Biochemist: The target is an N-acetyltransferase from Atopobiaceae: MILEPSHMSWEITAMRVIEHLPLQTERLMLRRYTLADAPAIYRINSSEEVTRYLPFGPMMSEEDAINQLERFFLPAYAQADAGQTGPGGLPLDLKFAACLKDTKELVGMVFVETSDGSCELGYTVDPRWWGRSIATEMCQAVVDLACTLGLGRLTATVDVRNTASERVLAHVGMKPRRPAKDTWQDGEKSGCRLWELELEP

The starting minibinder is: MLEEIREALEKKRDELVEKTAKLYMEGKITEKSVEEAVSEMKELVEEVYELTAGESKKTIFIAEQLAVRSLNYLKITAKEMLKIHNS

The two are predicted to dock like this:
């Protein structure tokens, strides 16, 4: 029905995203992080394999995980709860813990950066759980949430060498961006590709 | 911007680690020399925070992770050298 991007501001989008947590899937609960999650965050993100395509390297200690929680993850929830913007009205980047429902074990992270009428998604999965469609299940939950919220578009940016992640995005219905002219060439120079899903209410 | 920030942080970190390692090998490493190296690295970290002020939350997050990882690597490495020297 509505094909144009939502006119919902990213502040309202962030608030509505956080209000829908926890999200349930077949195997997973996507929930807010707490400080108690720091050991699991460190365990997963101390792996070079997990951080290979991220702009920063593996975590050096649990202190790195505590820093992320205290400075970024938890304040973003408070800002979203209040409908507030950060300094200068900047978009929020929301991080969610992905846990197995039966064991409560943290197996990954989903992150959602809100913008006007859309969201950009990303994820990581504990290497011990690779090959079990955890990433696909997490991404599908975000797609379903974006539909529920009436967003016009969902995006993701992936290193072109990360073929596993690109397969996940394709599986949930996202399409690689193909420029009319030069965007594809610019994407190869940057080493990353933009993926998009246009959403219908 | 982020690639340039990463390169500057890694270069300064490695320079300070090398300087501290030379002091260690010469038997001249002290708590003060480690504190001075860490302080010099913190100055660069503060410059990164200033440079990225006003960028998106995602950019600030990434820059801060890069800066903190470099600083913590230096701290851990330099303090271990001092600990061994004092043992």
């Amino acid at each position: 029905m509505i094909l144009e991007p939502s006119h919902m501001s990213w502040e309202i989008t962030a608030m509505r995203v956080i209000e829908h947590l926890p999200l349930q899937t077949e195997r997973l609960m996507l929930r807010r992080y707490t400080l108690a999650d720091a050991p699991a965050i460190y365990r997963i993100n101390s792996s070079e394999e997990v951080t290979r395509y991220l702009p920063f390297g593996p975590m050096m200690s649990e202190e790195d995980a505590i820093n992320q929680l205290e400075r970024f993850f938890l304040p973003a929830y408070a800002q979203a709860d209040a409908g507030q913007t950060g300094p200068g009205g900047l978009p929020l980047d929301l991080k969610f813990a992905a846990c197995l429902k039966d064991t409560k074990e943290l197996v990954g992270m989903v992150f959602v950066e809100t913008s006007d009428g859309s969201c950009e998604l990303g994820y990581t999965v504990d290497p011990r759980w690779w090959g079990r469609s955890i990433a696909t299940e997490m991404c599908q939950a975000v797609v379903d949430l974006a539909c529920t919220l009436g967003l016009g578009r969902l995006t993701a940016t992936v290193d072109v060498r990360n073929t596993a992640s690109e397969r996940v995005l394709a599986h949930v219905g996202m399409k690689p961006r193909r420029p009319a002219k030069d965007t594809w060439q610019d994407g190869e120079k940057s080493g990353c590709r933009l993926w998009e899903l246009e959403l219908e209410p | 911007m982020l690639e340039e920030i990463r390169e500057a942080l890694e270069k300064k970190r490695d320079e300070l680690v090398e300087k501290t390692a030379k002091l260690y090998m010469e038997g001249k490493i002290t708590e003060k020399s480690v504190e001075e190296a860490v302080s010099e690295m913190k100055e660069l970290v503060e410059e990164v925070y200033e440079l990225t002020a006003g960028e998106s939350k995602k950019t600030i997050f990434i820059a801060e992770q890069l800066a903190v990882r470099s600083l913590n690597y230096l701290k851990i490495t330099a303090k271990e050298m001092l600990k061994i020297h004092n043992s």

All structures and binding effects here are computed, not measured.

What does p.Phe61Ile/p.Arg69Lys do to the binder?

Structural biologist: In binder helix 3, Phe61 rests against target Phe56, Gln68 and Phe72, while Arg69 pairs with target Asp64 and hydrogen-bonds to the Gly57 and Pro58 backbone. Predicted affinity falls. No reliable bound structure emerges to explain why.

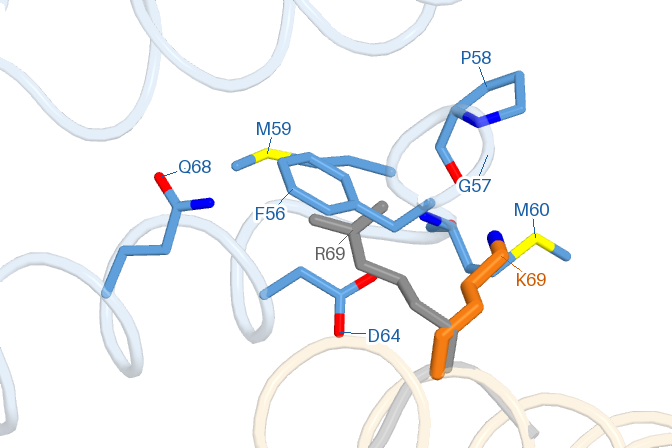
The p.Arg69Lys mutation overlaid on the earlier pose near target Pro58 and Asp64, with the old side chain gray, the new orange and target residues blue. The close-ups each come from a single predicted structure, whose polar contacts are dashed; the discussion ignores those that don't recur across predictions.

Biochemist: And p.Ile60Val/p.Phe61His?

Structural biologist: Ile60 grazes target Phe72, beside the patch that binder Phe61 covers. The mutant is predicted to diminish binding. Its placement is uncertain, but polar histidine may suit that aromatic patch poorly.

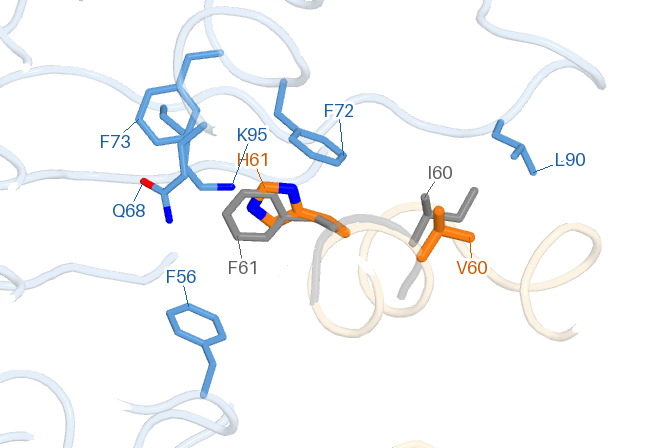
An overlay of p.Ile60Val/p.Phe61His on the earlier pose, near target Phe56 and Phe72.

Biochemist: What about p.Tyr49Arg/p.Arg69Asn?

Structural biologist: Tyr49, in helix 2, has no stable contact; Arg69 reaches target Gly57, Pro58, Met59 and Asp64. Predicted affinity rises sharply, making this the best design so far. Arg49 lies against target Arg71 despite their like charges, and Asn69 bonds to the target's Pro58 backbone and touches Met60. Binder Glu64 also gains a hydrogen bond to target Asn67. The helix may sit better, though neither mutation can be credited alone.

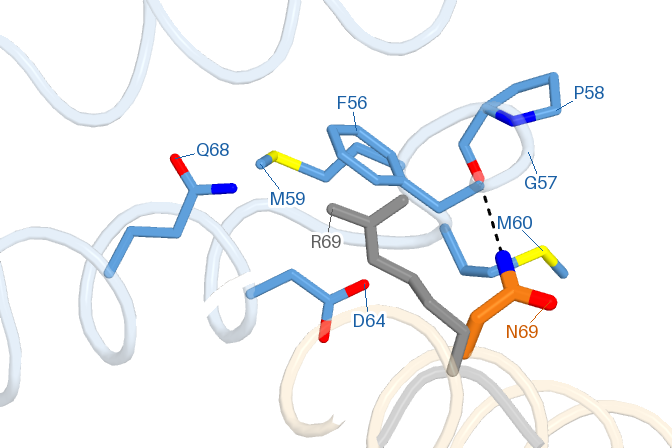
The p.Arg69Asn mutation beside target Pro58 and Met60.

Biochemist: From there, what does p.Lys57Ile/p.Phe61Leu do?

Structural biologist: Lys57, in helix 3, brushes the target loop at Leu90 and Pro91; Phe61 covers the aromatic patch. Predicted affinity falls steeply. There is no dependable pose, but leucine may fill the ring's space poorly.

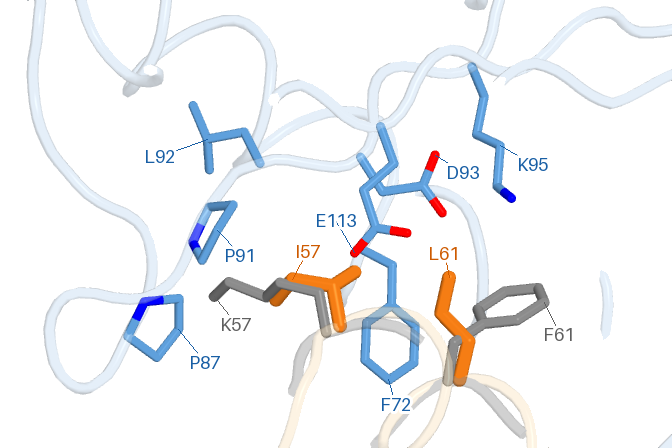
The p.Lys57Ile/p.Phe61Leu mutations near target Phe72 and Pro91.

Biochemist: How does p.Glu55Leu/p.Gln65Leu fare?

Structural biologist: Binder loop residue Glu55 has no lasting contact, whereas Gln65 touches target Phe56 and hydrogen-bonds to target Gln68. The pair is predicted to diminish binding greatly. The geometry is unresolved, but leucine cannot make that bond, a plausible cost.

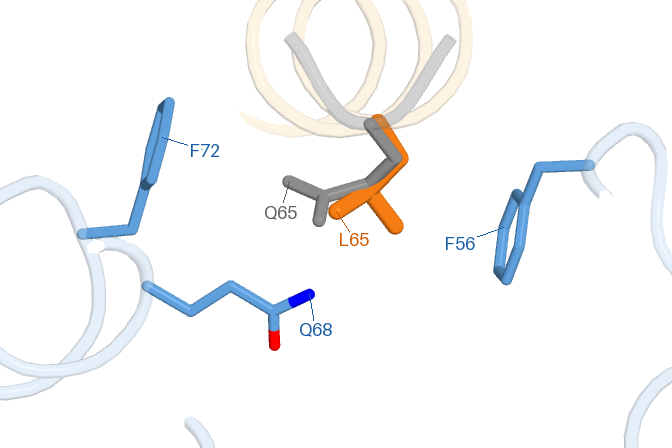
The p.Gln65Leu mutation with target Phe56, Gln68 and Phe72.

Biochemist: And p.Lys57Gln/p.Phe61Ile?

Structural biologist: Lys57 skims the target's Leu90 loop, and Phe61 meets its Phe56 and Phe72. Predicted affinity falls a long way, with no trustworthy pose. Branched isoleucine may be a poor substitute for a flat ring.

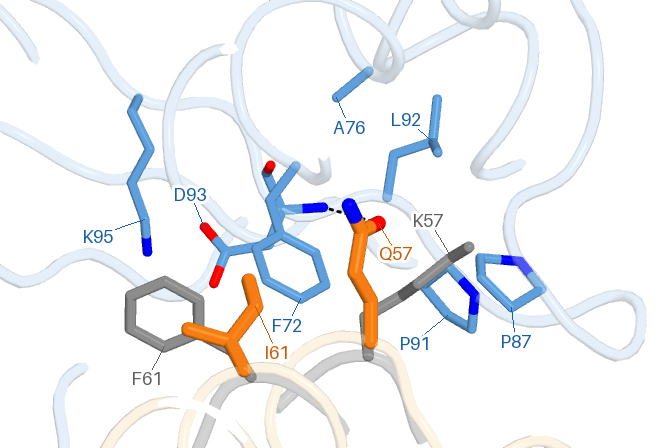
The p.Lys57Gln/p.Phe61Ile mutations near target Phe72, Pro91 and Lys95.

Biochemist: What happens with p.Phe61Tyr/p.Tyr73Leu?

Structural biologist: Phe61 occupies the aromatic patch, while Tyr73, farther along helix 3, grazes target Met60. This is predicted to diminish binding. Tyr61 keeps the old partners, adds target Phe73 and Lys95, and hydrogen-bonds to target Gln68; Leu73 settles against Met60. These contacts don't explain the loss.

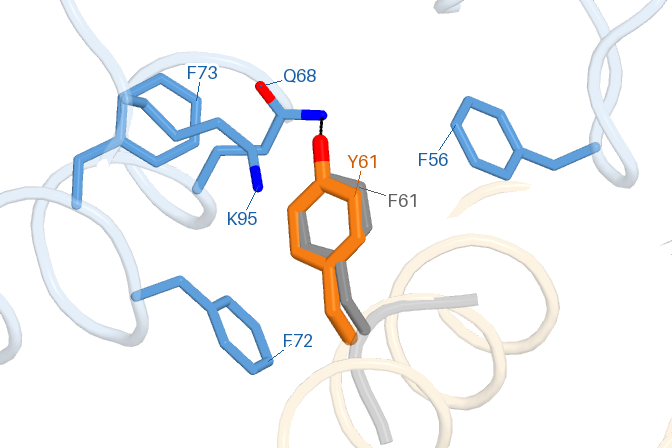
The p.Phe61Tyr mutation among target Phe56, Gln68, Phe72 and Phe73.

Biochemist: And p.Glu55Gln/p.Leu66Glu?

Structural biologist: Glu55 has no regular target partner, and Leu66, in helix 3, leans on target Phe56. Predicted affinity falls. Gln55 remains unengaged, and Glu66 still meets Phe56, perhaps paying for a charge placed by a ring without a polar partner.

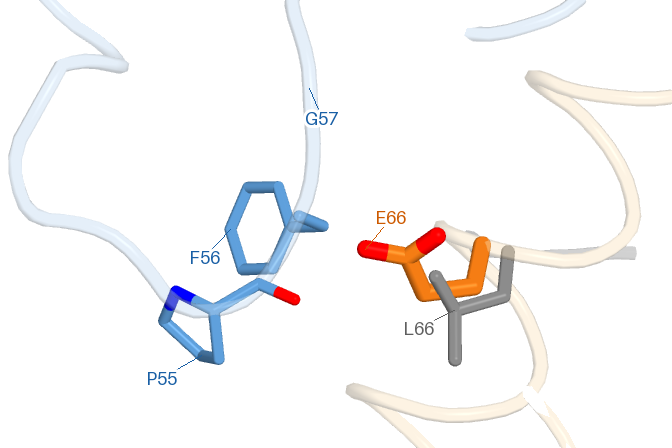
The p.Leu66Glu mutation beside target Pro55, Phe56 and Gly57.

Biochemist: What about p.Met1Val/p.Phe61Leu?

Structural biologist: Met1, at the binder's tip, makes no persistent contact, unlike Phe61 on the aromatic patch. The mutant is predicted to diminish binding severely. It cannot be placed reliably, but losing the ring is the likelier cause.

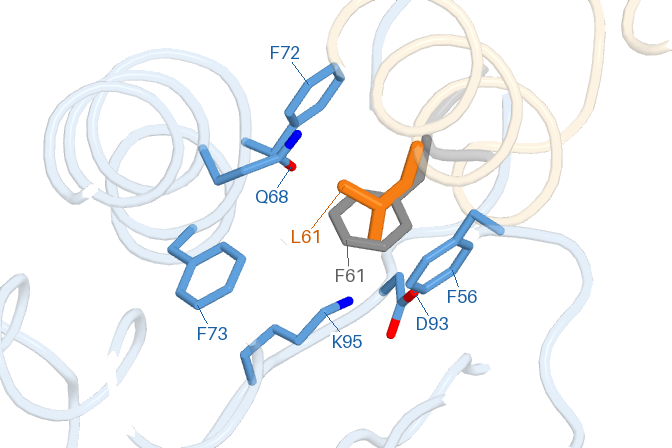
The p.Phe61Leu mutation near target Phe56, Phe72 and Phe73.

Biochemist: How about p.Leu66Glu/p.Asn69Arg?

Structural biologist: Leu66 touches target Phe56, and Asn69 contacts target Pro58 and Met60. Together the mutations are predicted to boost binding greatly, giving a new best design so far. Glu66 stays against Phe56 and hydrogen-bonds to the target's Gly57 backbone, while the restored Arg69 lies along Gly57 and Pro58, bonding to the latter's backbone. Glu66 lacks its bond in the earlier mutant carrying Asn69, so arginine may orient it and offset its charge.

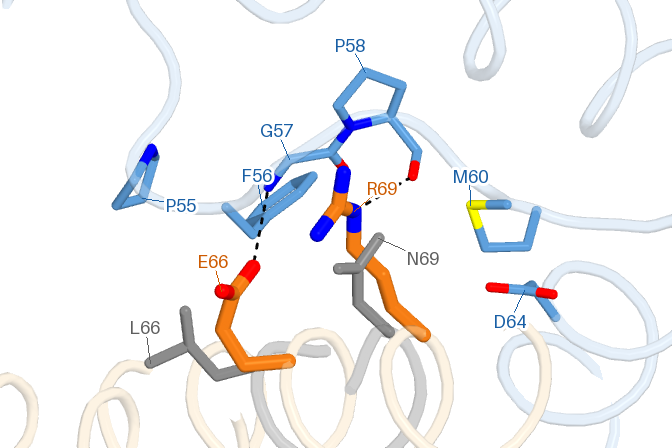
The p.Leu66Glu/p.Asn69Arg mutations along target Phe56, Gly57 and Pro58.

Biochemist: On that background, what does p.Ile60Val/p.Arg69Pro do?

Structural biologist: Ile60 now sits against target Phe72, and Arg69 holds the target's Pro58 loop. Predicted affinity falls sharply. No convincing complex emerges; proline probably distorts helix 3 besides removing arginine's contacts.

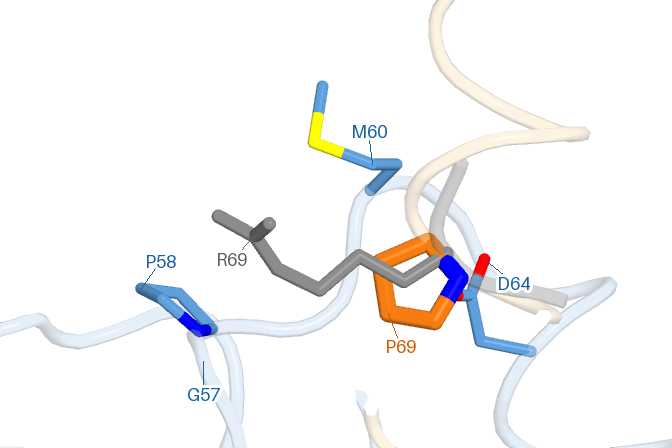
The p.Arg69Pro mutation superposed on the earlier pose near target Gly57 and Pro58.

Biochemist: And p.Lys57Thr/p.Arg69Thr?

Structural biologist: Lys57 rests on target Leu90 and Pro91, and Arg69 on target Gly57 and Pro58. This is predicted to diminish binding substantially. Both threonines only skim their loops, and binder Arg6 and Glu66 lose hydrogen bonds to the target backbone, despite new contacts elsewhere. Threonine may lack the reach, although the short Asn69 works in another background.

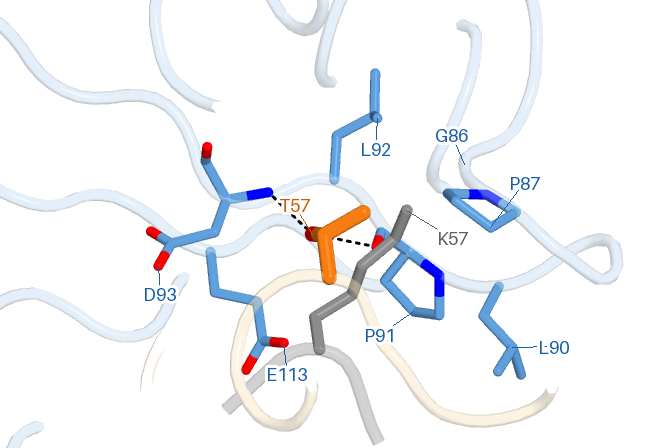
The p.Lys57Thr mutation near target Leu90 and Pro91.

Biochemist: What comes of p.Lys58Glu/p.Glu66Asp?

Structural biologist: Lys58, in helix 3, forms a salt bridge with Glu120 on a target strand; Glu66 bonds to target Gly57. Predicted affinity falls heavily. The pose is uncertain, but Glu58 could repel Glu120, and aspartate may not reach Gly57.

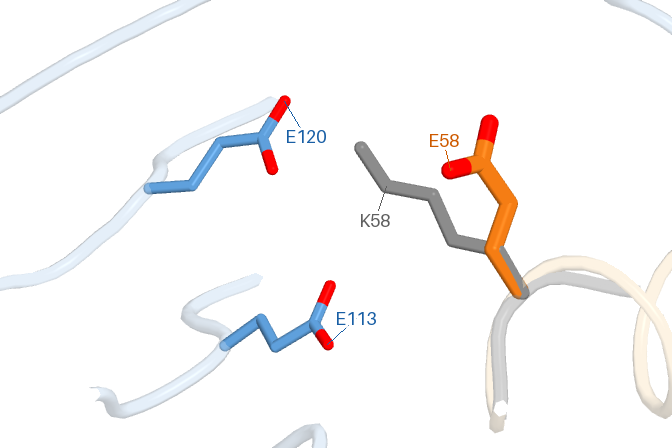
The p.Lys58Glu mutation overlaid on the earlier pose near target Glu113 and Glu120.

Biochemist: And p.Val68Lys/p.Asn72His?

Structural biologist: Val68 nestles against Asp64 and Asn67 on a target helix, and binder Asn72 hydrogen-bonds to that aspartate. The mutant is predicted to diminish binding greatly. Lys68 still touches Asp64 and His72 keeps the bond, but binder Lys75 loses its salt bridge to target Glu63, and binder Arg49 and Lys57 lose contacts too. The bulkier side chains may shift the binder.

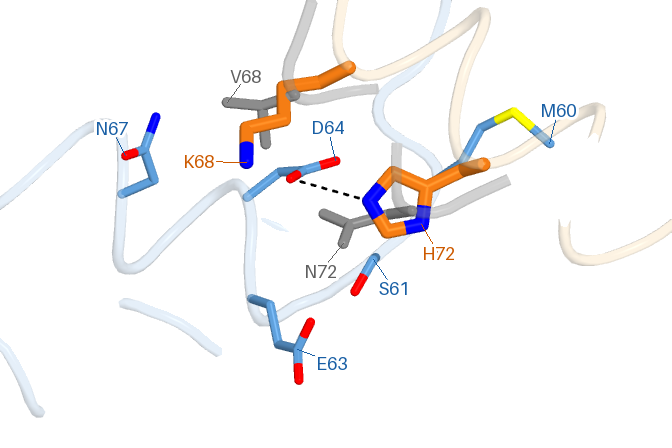
The p.Val68Lys/p.Asn72His mutations near target Glu63, Asp64 and Asn67.

Biochemist: How does p.Ser56Val/p.Tyr73Ala fare?

Structural biologist: Binder loop residue Ser56 has no consistent contact, while Tyr73 covers target Met60. Predicted affinity falls steeply, leaving no credible pose. Alanine may leave Met60 exposed, or valine may strain the loop.

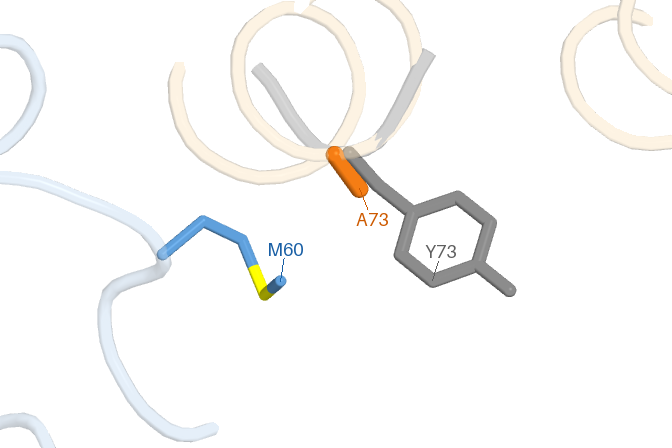
The p.Tyr73Ala mutation superposed on the earlier pose beside target Met60.

Biochemist: What about p.Lys58Gln/p.Phe61Ala?

Structural biologist: Lys58 pairs with target Glu120, and Phe61 now contacts target Phe56, Gln68, Phe72, Phe73 and Lys95. This is predicted to diminish binding severely. The arrangement is unresolved, but removing both charge and ring plausibly costs two anchors.

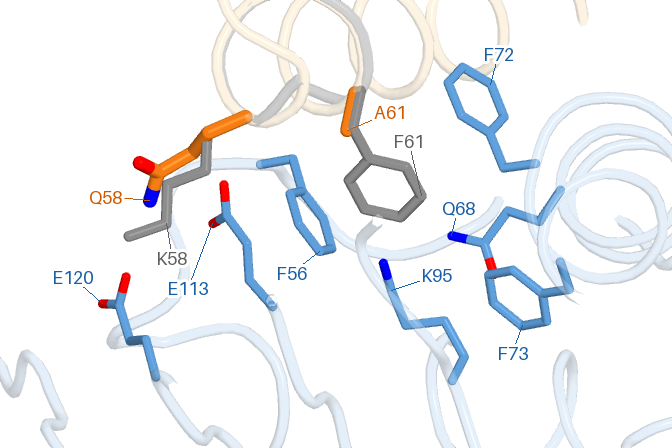
An overlay of p.Lys58Gln/p.Phe61Ala on the earlier pose, near target Phe56, Phe72 and Glu120.

Biochemist: Which design comes out best, and what does this target want?

Structural biologist: The best carries p.Tyr49Arg/p.Leu66Glu relative to the start, with far higher predicted affinity and a confidently modelled interface: MLEEIREALEKKRDELVEKTAKLYMEGKITEKSVEEAVSEMKELVEEVRELTAGESKKTIFIAEQEAVRSLNYLKITAKEMLKIHNS

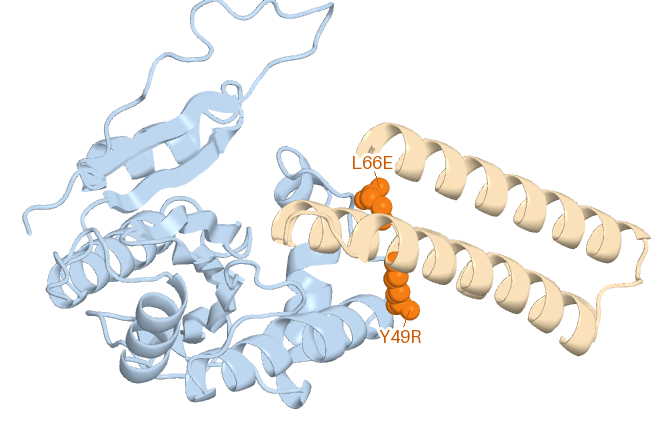
The whole final complex, target pale blue and binder pale orange, with the p.Tyr49Arg/p.Leu66Glu side chains as orange spheres.

Structural biologist: The predictions favor an interface carried by helix 3, with phenylalanine at 61 on the target's aromatic patch and Gln65 hydrogen-bonding to target Gln68. They favor Glu66 together with Arg69 along the target's Gly57 and Pro58 backbone, in a design carrying Arg49. Around these, long Lys57 reaches target Leu90, positive Lys58 meets target Glu120, compact Val68 and Asn72 fit against target Asp64, and bulky Tyr73 covers target Met60.

They disfavor replacing binder Phe61, even with tyrosine, removing the polar group at 65 or the positive charge at 58, enlarging 68 and 72, and putting proline in the helix. Because the mutations come in pairs, each single-position preference remains an inference.